Scientist: What is the starting design, and how does it sit on its target, an isochorismatase hydrolase from Pseudomonadota?

Target: MTQSLSINPTTSALLLMDFQGFVLNNFLTPTAAAEVVSGAAKLLDAARASNMLTIHVTVDFRPGYPEISPRNKLFSYLKDNGVVVPGSEGMKIHPSLTPRDNEPVVVKHRIGAFNGTDLDLLLRARGIETLIVAGITTGGVVLSTVRQAFDLDYDLVVVTDACTDPDEQAHALLIDKILSGQATMTLTDDIESVLQR

Starting 77-residue minibinder: LKKKTGNAYLYAIFLQMLKNLREKIKQAVDADPGDAAARAQLELGNELVEIAEESGDSDVVPAQYRELKDRVERDAQ

This is the structural model for those sequences.
Amino acid sequence: MTQSLSINPTTSALLLMDFQGFVLNNFLTPTAAAEVVSGAAKLLDAARASNMLTIHVTVDFRPGYPEISPRNKLFSYLKDNGVVVPGSEGMKIHPSLTPRDNEPVVVKHRIGAFNGTDLDLLLRARGIETLIVAGITTGGVVLSTVRQAFDLDYDLVVVTDACTDPDEQAHALLIDKILSGQATMTLTDDIESVLQR
Amino acid sequence: LKKKTGNAYLYAIFLQMLKNLREKIKQAVDADPGDAAARAQLELGNELVEIAEESGDSDVVPAQYRELKDRVERDAQ
């Protein structure tokens, strides 16, 4: 029933994905947003205390949106409705999760964290073998990033109370039935406990 | 069972965006119950959320969000 979790901080990285104002304020209820940010903040504190690499992943675009294809329904809609505005407060990471200078920020232009980014380069440069994943939404960036990282032979840990989705049934299905075959599912408390040694 | 069309992922996100806009309007009405324009926008917001929920269609929600948002912005001027 209970799995033993072991994390080596020198070969592990925390991925905090899409904890930006526009996601938190548009894709979630205020309660869900506060809860997932609280979970992410616990992970960030634990990673910092153990000197474990944290990589922040954000969505952003250049002025004029040269990265957005009209075929992309999600990002075209977000652009057309003023949800993703370069330079706006909505593009900032939540203040509880503000990156430090030694914590890289990866900027993506699609759902998955690896697509068109230097994430894999950063991870390989630091000798990272294990990814500890948190993000919004579970059916978006989490699903895409976990599946791709699995195919890149990373060991994967998904922190389920630091992931959320406006579709609660999709979240539960992904955690219980799909991502659990590719990653270890855990909670913020378990990560804190393992890293406090 | 309602027929599901389009992308269920996009539908859930866009429906939540519409609900969040309606909630902001509701907060404005609660702060000034005599504001007839805000009350009319809330009635429209309630109606659009109901339509979006009944359709289950990811292509319908973005148009309804945009329509409500434009009306809210127009009436705030």

Colleague: All structures and binding outcomes here are computed, not measured. The binder's first helix lays I13, Q16 and M17 against target F27, while N20 hydrogen-bonds to the nearby target backbone. Its third helix meets target K73, Y77 and N81.

Scientist: In the first helix, Y9 hydrogen-bonds to target T137 and covers G139 and G140, while A12 meets target D167. What about Y9N with A12I?

Colleague: That variant is expected to reduce affinity. I12 touches target P166 and D167, but N9 has no steady contact, probably lacking the ring's reach.

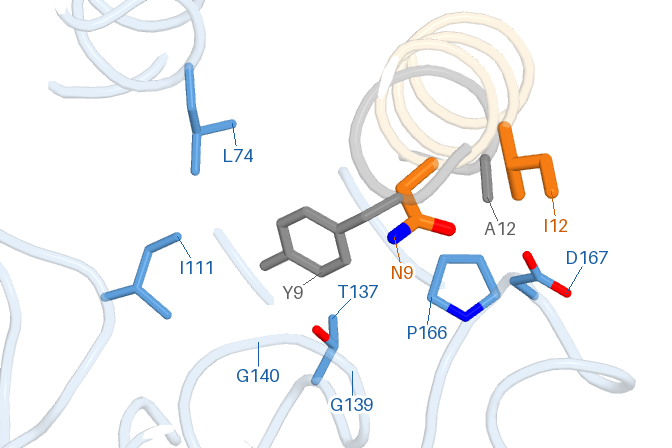
Y9N and A12I near target T137, G139, G140 and D167, with old side chains gray, new ones orange and target residues blue. Throughout, dashed lines are the polar contacts of just the one model drawn; the description keeps to bonds found in a majority of the models.

Scientist: F14 rests on target L74 and Y77. Binder M17 contacts target F27, Y77 and L78 and shares a backbone hydrogen bond with N26. How does F14D with M17Y fare?

Colleague: The calculation strongly disfavors it and finds no reliable pose. A charge against hydrophobic surface or crowding by tyrosine could each be responsible.

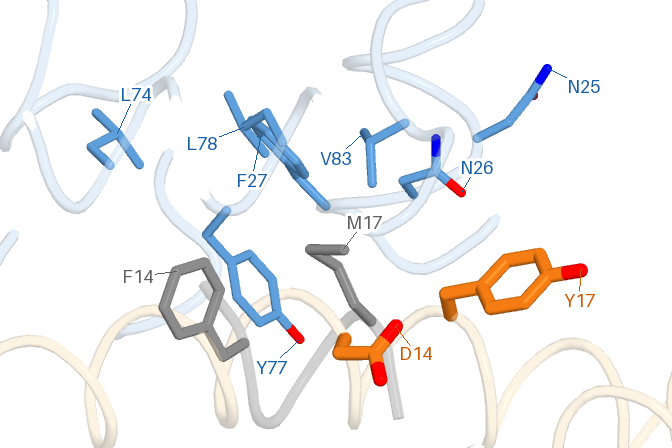
F14D and M17Y near target F27, L74, Y77 and L78.

Scientist: And Q16W with K69Y? Q16 lies against target F27, L28 and P166; K69, in the third helix, grazes target N81.

Colleague: This is expected to reduce affinity sharply, and the binder's placement becomes uncertain. Tryptophan may be too bulky, though neither substitution is isolated.

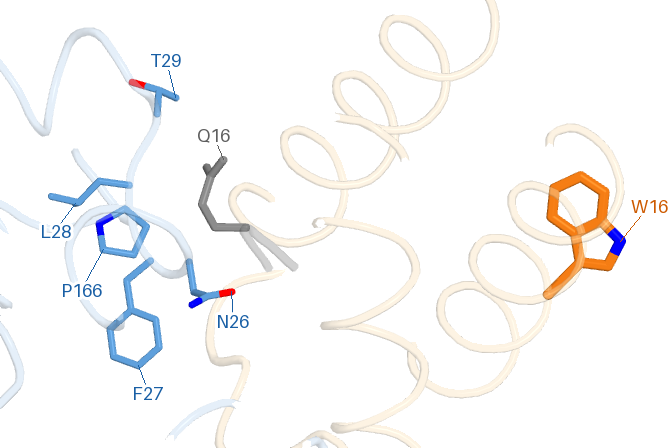
Q16W, overlaid on the earlier pose, near target F27, L28 and P166.

Scientist: A8, in the first helix, has no steady contact, and R66, in the third, leans on target N81. What do A8S and R66K do?

Colleague: They are favored, and this becomes the parent sequence. S8 brushes target D167 and K66 brushes N81, light contacts that hardly explain the gain.

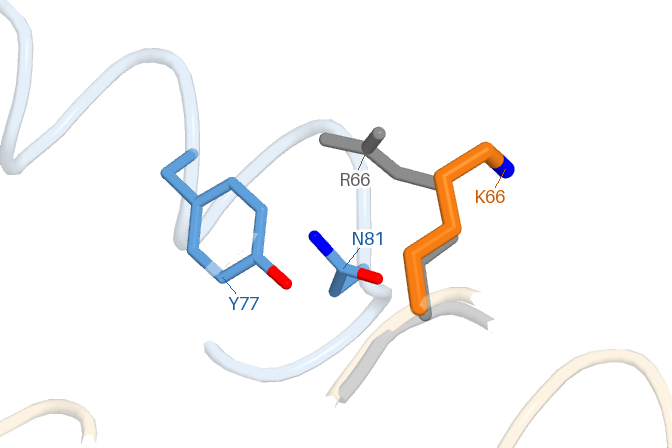
R66K near target Y77 and N81.

Scientist: What about M17I with K66N, changing the methionine against target N26, F27, Y77 and L78 and the lysine beside N81?

Colleague: Predicted affinity is about unchanged, so the parent sequence stays. I17 loses target L78 and the N26 hydrogen bond but still touches N26, F27 and Y77. Another aliphatic side chain seems acceptable.

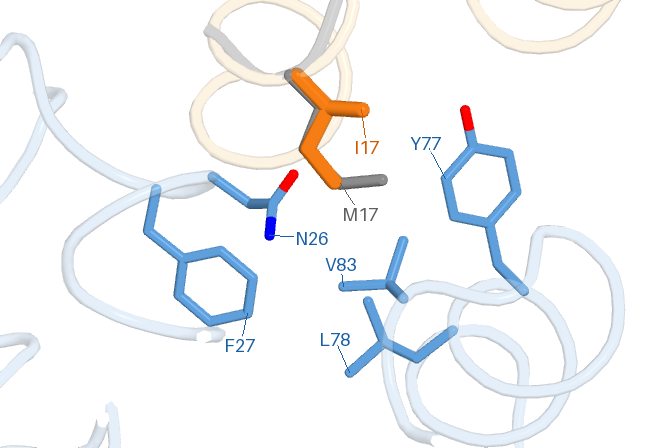
M17I near target N26, F27, Y77 and L78.

Scientist: E23, in the first helix, has no lasting contact. What happens with E23R?

Colleague: It is expected to enhance affinity and joins the parent sequence. R23 reaches target P30, so its long side chain plausibly extends the interface, although binder L10 loses target K73. The charge reversal may also contribute.

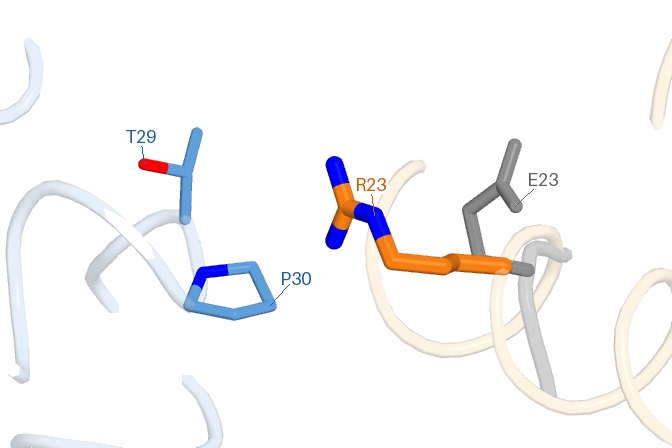
E23R near target T29 and P30.

Scientist: Y9 covers target G139 and G140, and I13 meets target F27. How about Y9Q with I13N?

Colleague: The pair is strongly disfavored. Q9 only skims target T137 and the glycines, while N13 still meets F27. Small polar amides probably cover these surfaces less well than a ring and a branched hydrocarbon.

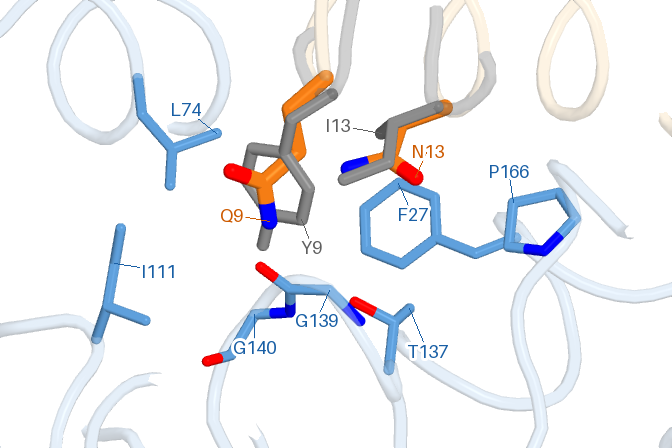
Y9Q and I13N near target F27, T137, G139 and G140.

Scientist: And Y9N with Q16H, changing that tyrosine and the glutamine against target F27, L28 and P166?

Colleague: A large reduction in affinity is expected, with no dependable pose. Both variants containing Y9N are disfavored, but histidine may add its own penalty.

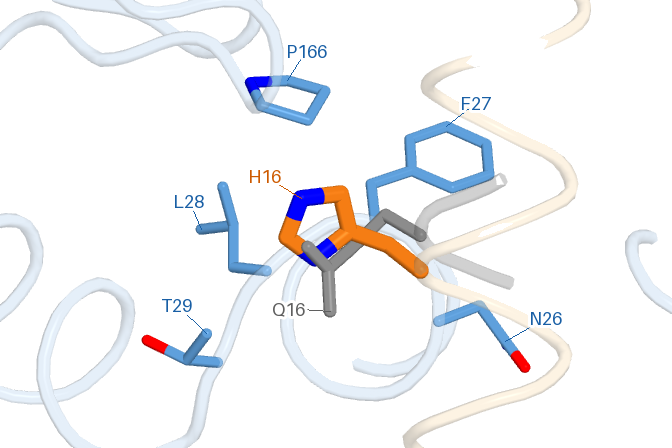
Q16H near target F27, L28 and P166.

Scientist: N20 hydrogen-bonds to the target backbone at N25, N26 and L28, and K69 now does so at N81. What of N20D with K69T?

Colleague: The calculation strongly disfavors them and cannot place the binder confidently. Aspartate lacks the amide's hydrogen-bond donor and threonine lacks lysine's reach, so either could break those bonds.

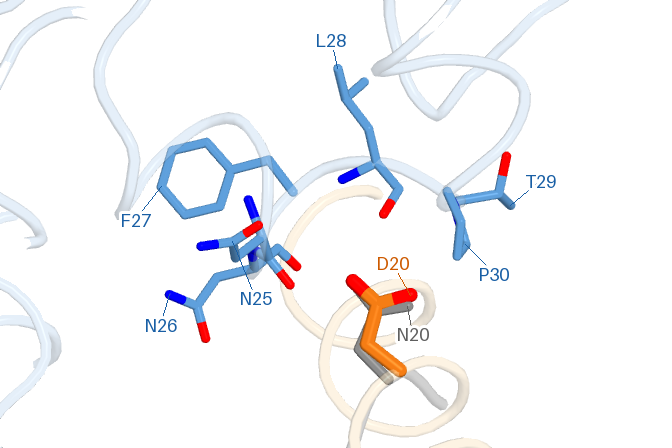
N20D, overlaid on the earlier pose, near target N25, N26 and L28.

Scientist: What if that backbone-binding asparagine alone changes, as N20W?

Colleague: That is expected to reduce affinity greatly. No convincing pose emerges, suggesting that a bulky indole cannot replace the compact amide's hydrogen bonds.

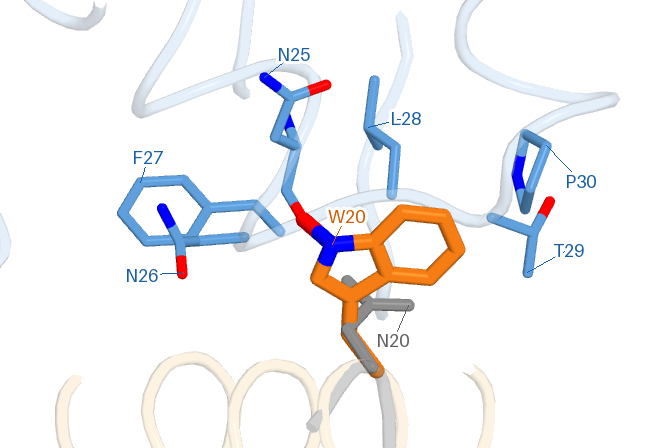
N20W near target N25, N26 and L28.

Scientist: Q16 and M17 both press against target F27. How does Q16W with M17T do?

Colleague: It is heavily disfavored, leaving the binding geometry unresolved. Tryptophan may again crowd the site, and threonine offers less hydrophobic surface than methionine.

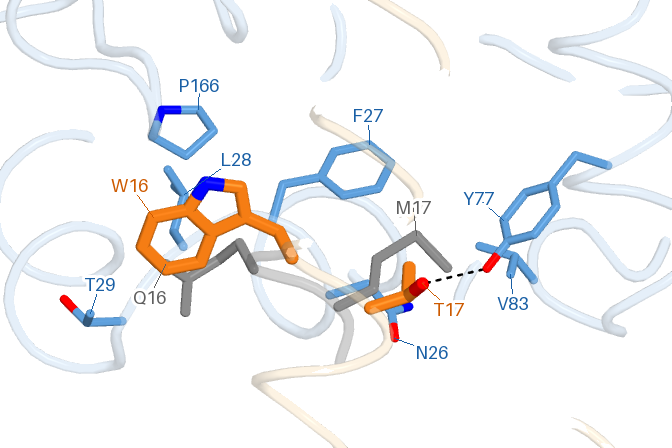
Q16W and M17T near target F27, L28, Y77 and P166.

Scientist: K66 just grazes target N81. What does restoring arginine with K66R do?

Colleague: The calculation is essentially indifferent, and K66 stays. R66 lightly touches target Y77, D80 and N81. This hints that A8S matters more in the earlier pair, though the background differs.

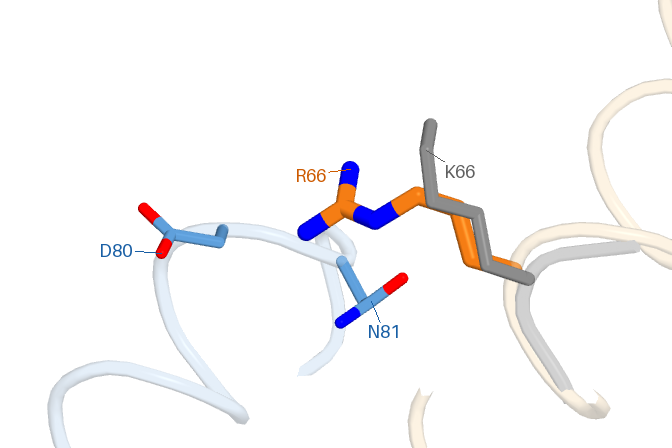
K66R near target D80 and N81.

Scientist: And Q16Y alone, where glutamine meets target F27, L28 and P166?

Colleague: This single substitution is expected to reduce affinity sharply, and gives no trustworthy pose. Together with the tryptophan and histidine variants, it suggests that rings fit poorly here.

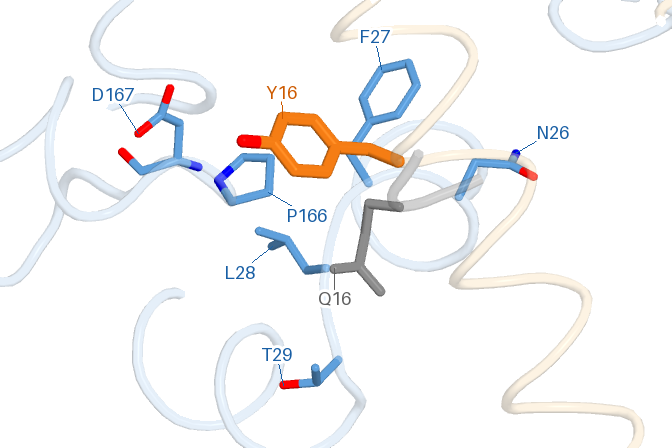
Q16Y near target F27, L28 and P166.

Scientist: What about Q16G at that same spot, with F14W, where phenylalanine now rests on target Y77?

Colleague: The variant is strongly disfavored. W14 spreads over target Y77, L78 and N81, but G16 only brushes N26, and binder N20 loses its bond to target N25. Losing glutamine's packing may outweigh the larger ring's contacts, though the effects are not separated.

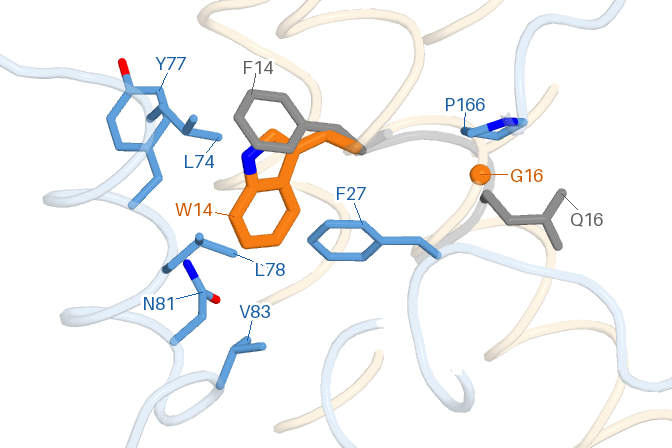
F14W and Q16G near target F27, Y77, L78 and P166.

Scientist: G45, in the second helix, has no steady contact; P62, in the third, sits against target Y77. What do G45A and P62A do?

Colleague: Together they are expected to enhance affinity, and both enter the parent sequence. A62 keeps the Y77 contact and adds a backbone hydrogen bond to it, while binder Y9 gains target L74 and L10 regains K73. Replacing proline frees a backbone NH, and A45, still off the interface, may stabilize its helix. Either could help.

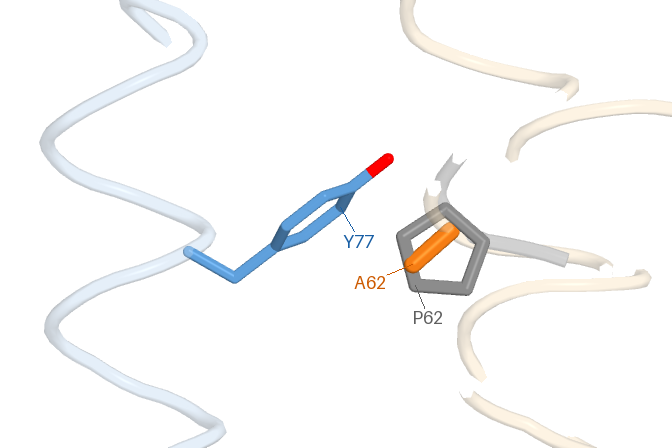
P62A beside target Y77.

Scientist: F14 touches target Y77, and third-helix Y65 touches Y77 and N81. How about F14M with Y65K?

Colleague: The calculation disfavors it. M14 keeps Y77, but K65 only skims its partners, and binder M17 and A62 lose their backbone hydrogen bonds to the target. Aromatic rings may seat this patch better than flexible chains.

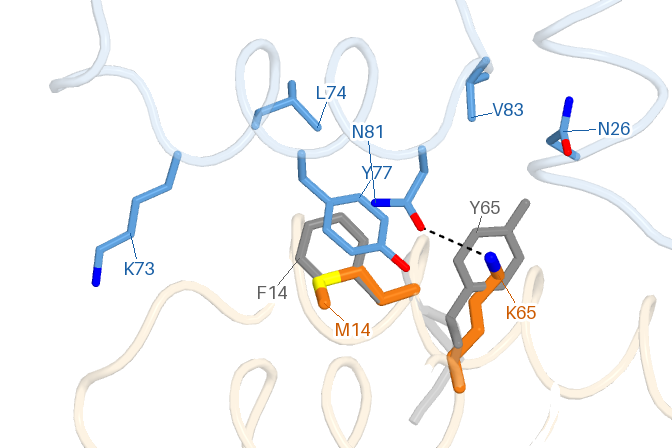
F14M and Y65K near target Y77 and N81.

Scientist: Neither N46, in the second helix, nor V61, in the third, has a steady contact. What follows from N46E with V61A?

Colleague: Affinity is expected to stay about level, so neither is kept. Both new residues remain off the interface, which probably explains the tolerance.

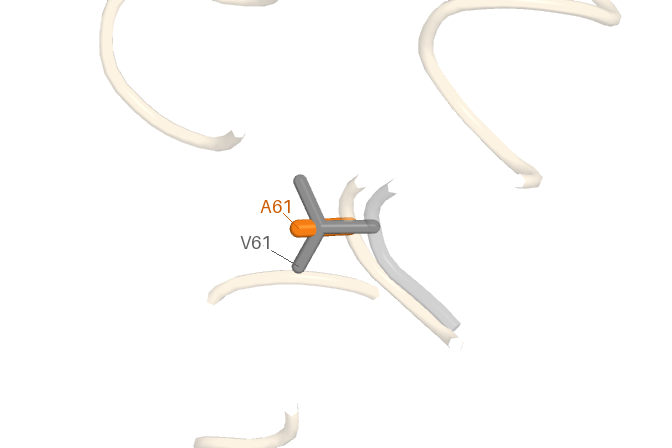
V61A, with no target residue close enough to draw.

Scientist: R23 meets target P30, and A62 bonds to target Y77. What about reverting both, with R23E and A62P?

Colleague: That is expected to reduce affinity. The P30 contact and the backbone bonds to target Y77 and N26 disappear, and a salt bridge from binder D59 to target K73 apparently does not compensate.

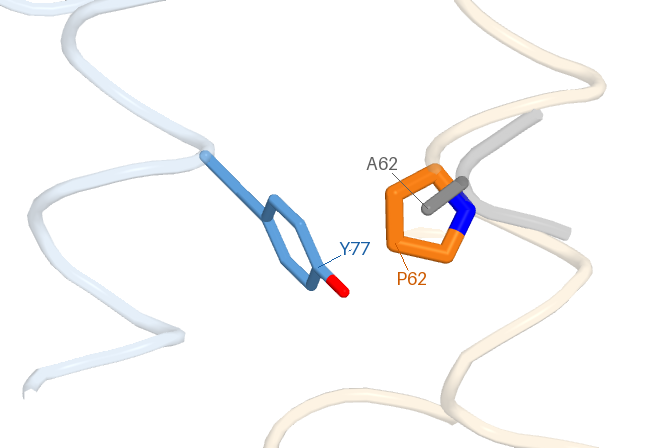
A62P beside target Y77.

Scientist: Which design comes out best overall?

Colleague: The one carrying A8S, E23R, G45A, P62A and R66K. It is strongly favored over the start, with a confidently predicted interface.

Final design: LKKKTGNSYLYAIFLQMLKNLRRKIKQAVDADPGDAAARAQLELANELVEIAEESGDSDVVAAQYKELKDRVERDAQ

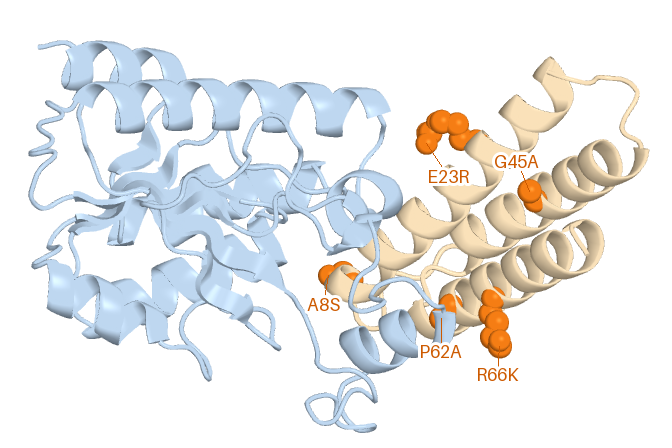
The final complex, with the target pale blue, the binder pale orange and side chains differing from the start as orange spheres.

Scientist: So what does this target want from a binder?

Colleague: The predictions favor two amides on the first helix: Q16 against target F27, L28 and P166, and N20 bonding to the target backbone. They also favor arginine at 23, reaching target P30.

Paired substitutions suggest, less directly, keeping tyrosine at 9 over the target's glycines, aliphatic side chains at 13 and 17 against F27, and aromatics at 14 and 65 around Y77. Alanines at 45 and 62 are favored together, and K69 bonds to the backbone of target N81.

Binder positions 46, 61 and 66 appear tolerant. The predictions argue against bulky rings at 16 or 20, and against short polar or charged replacements in the hydrophobic contacts.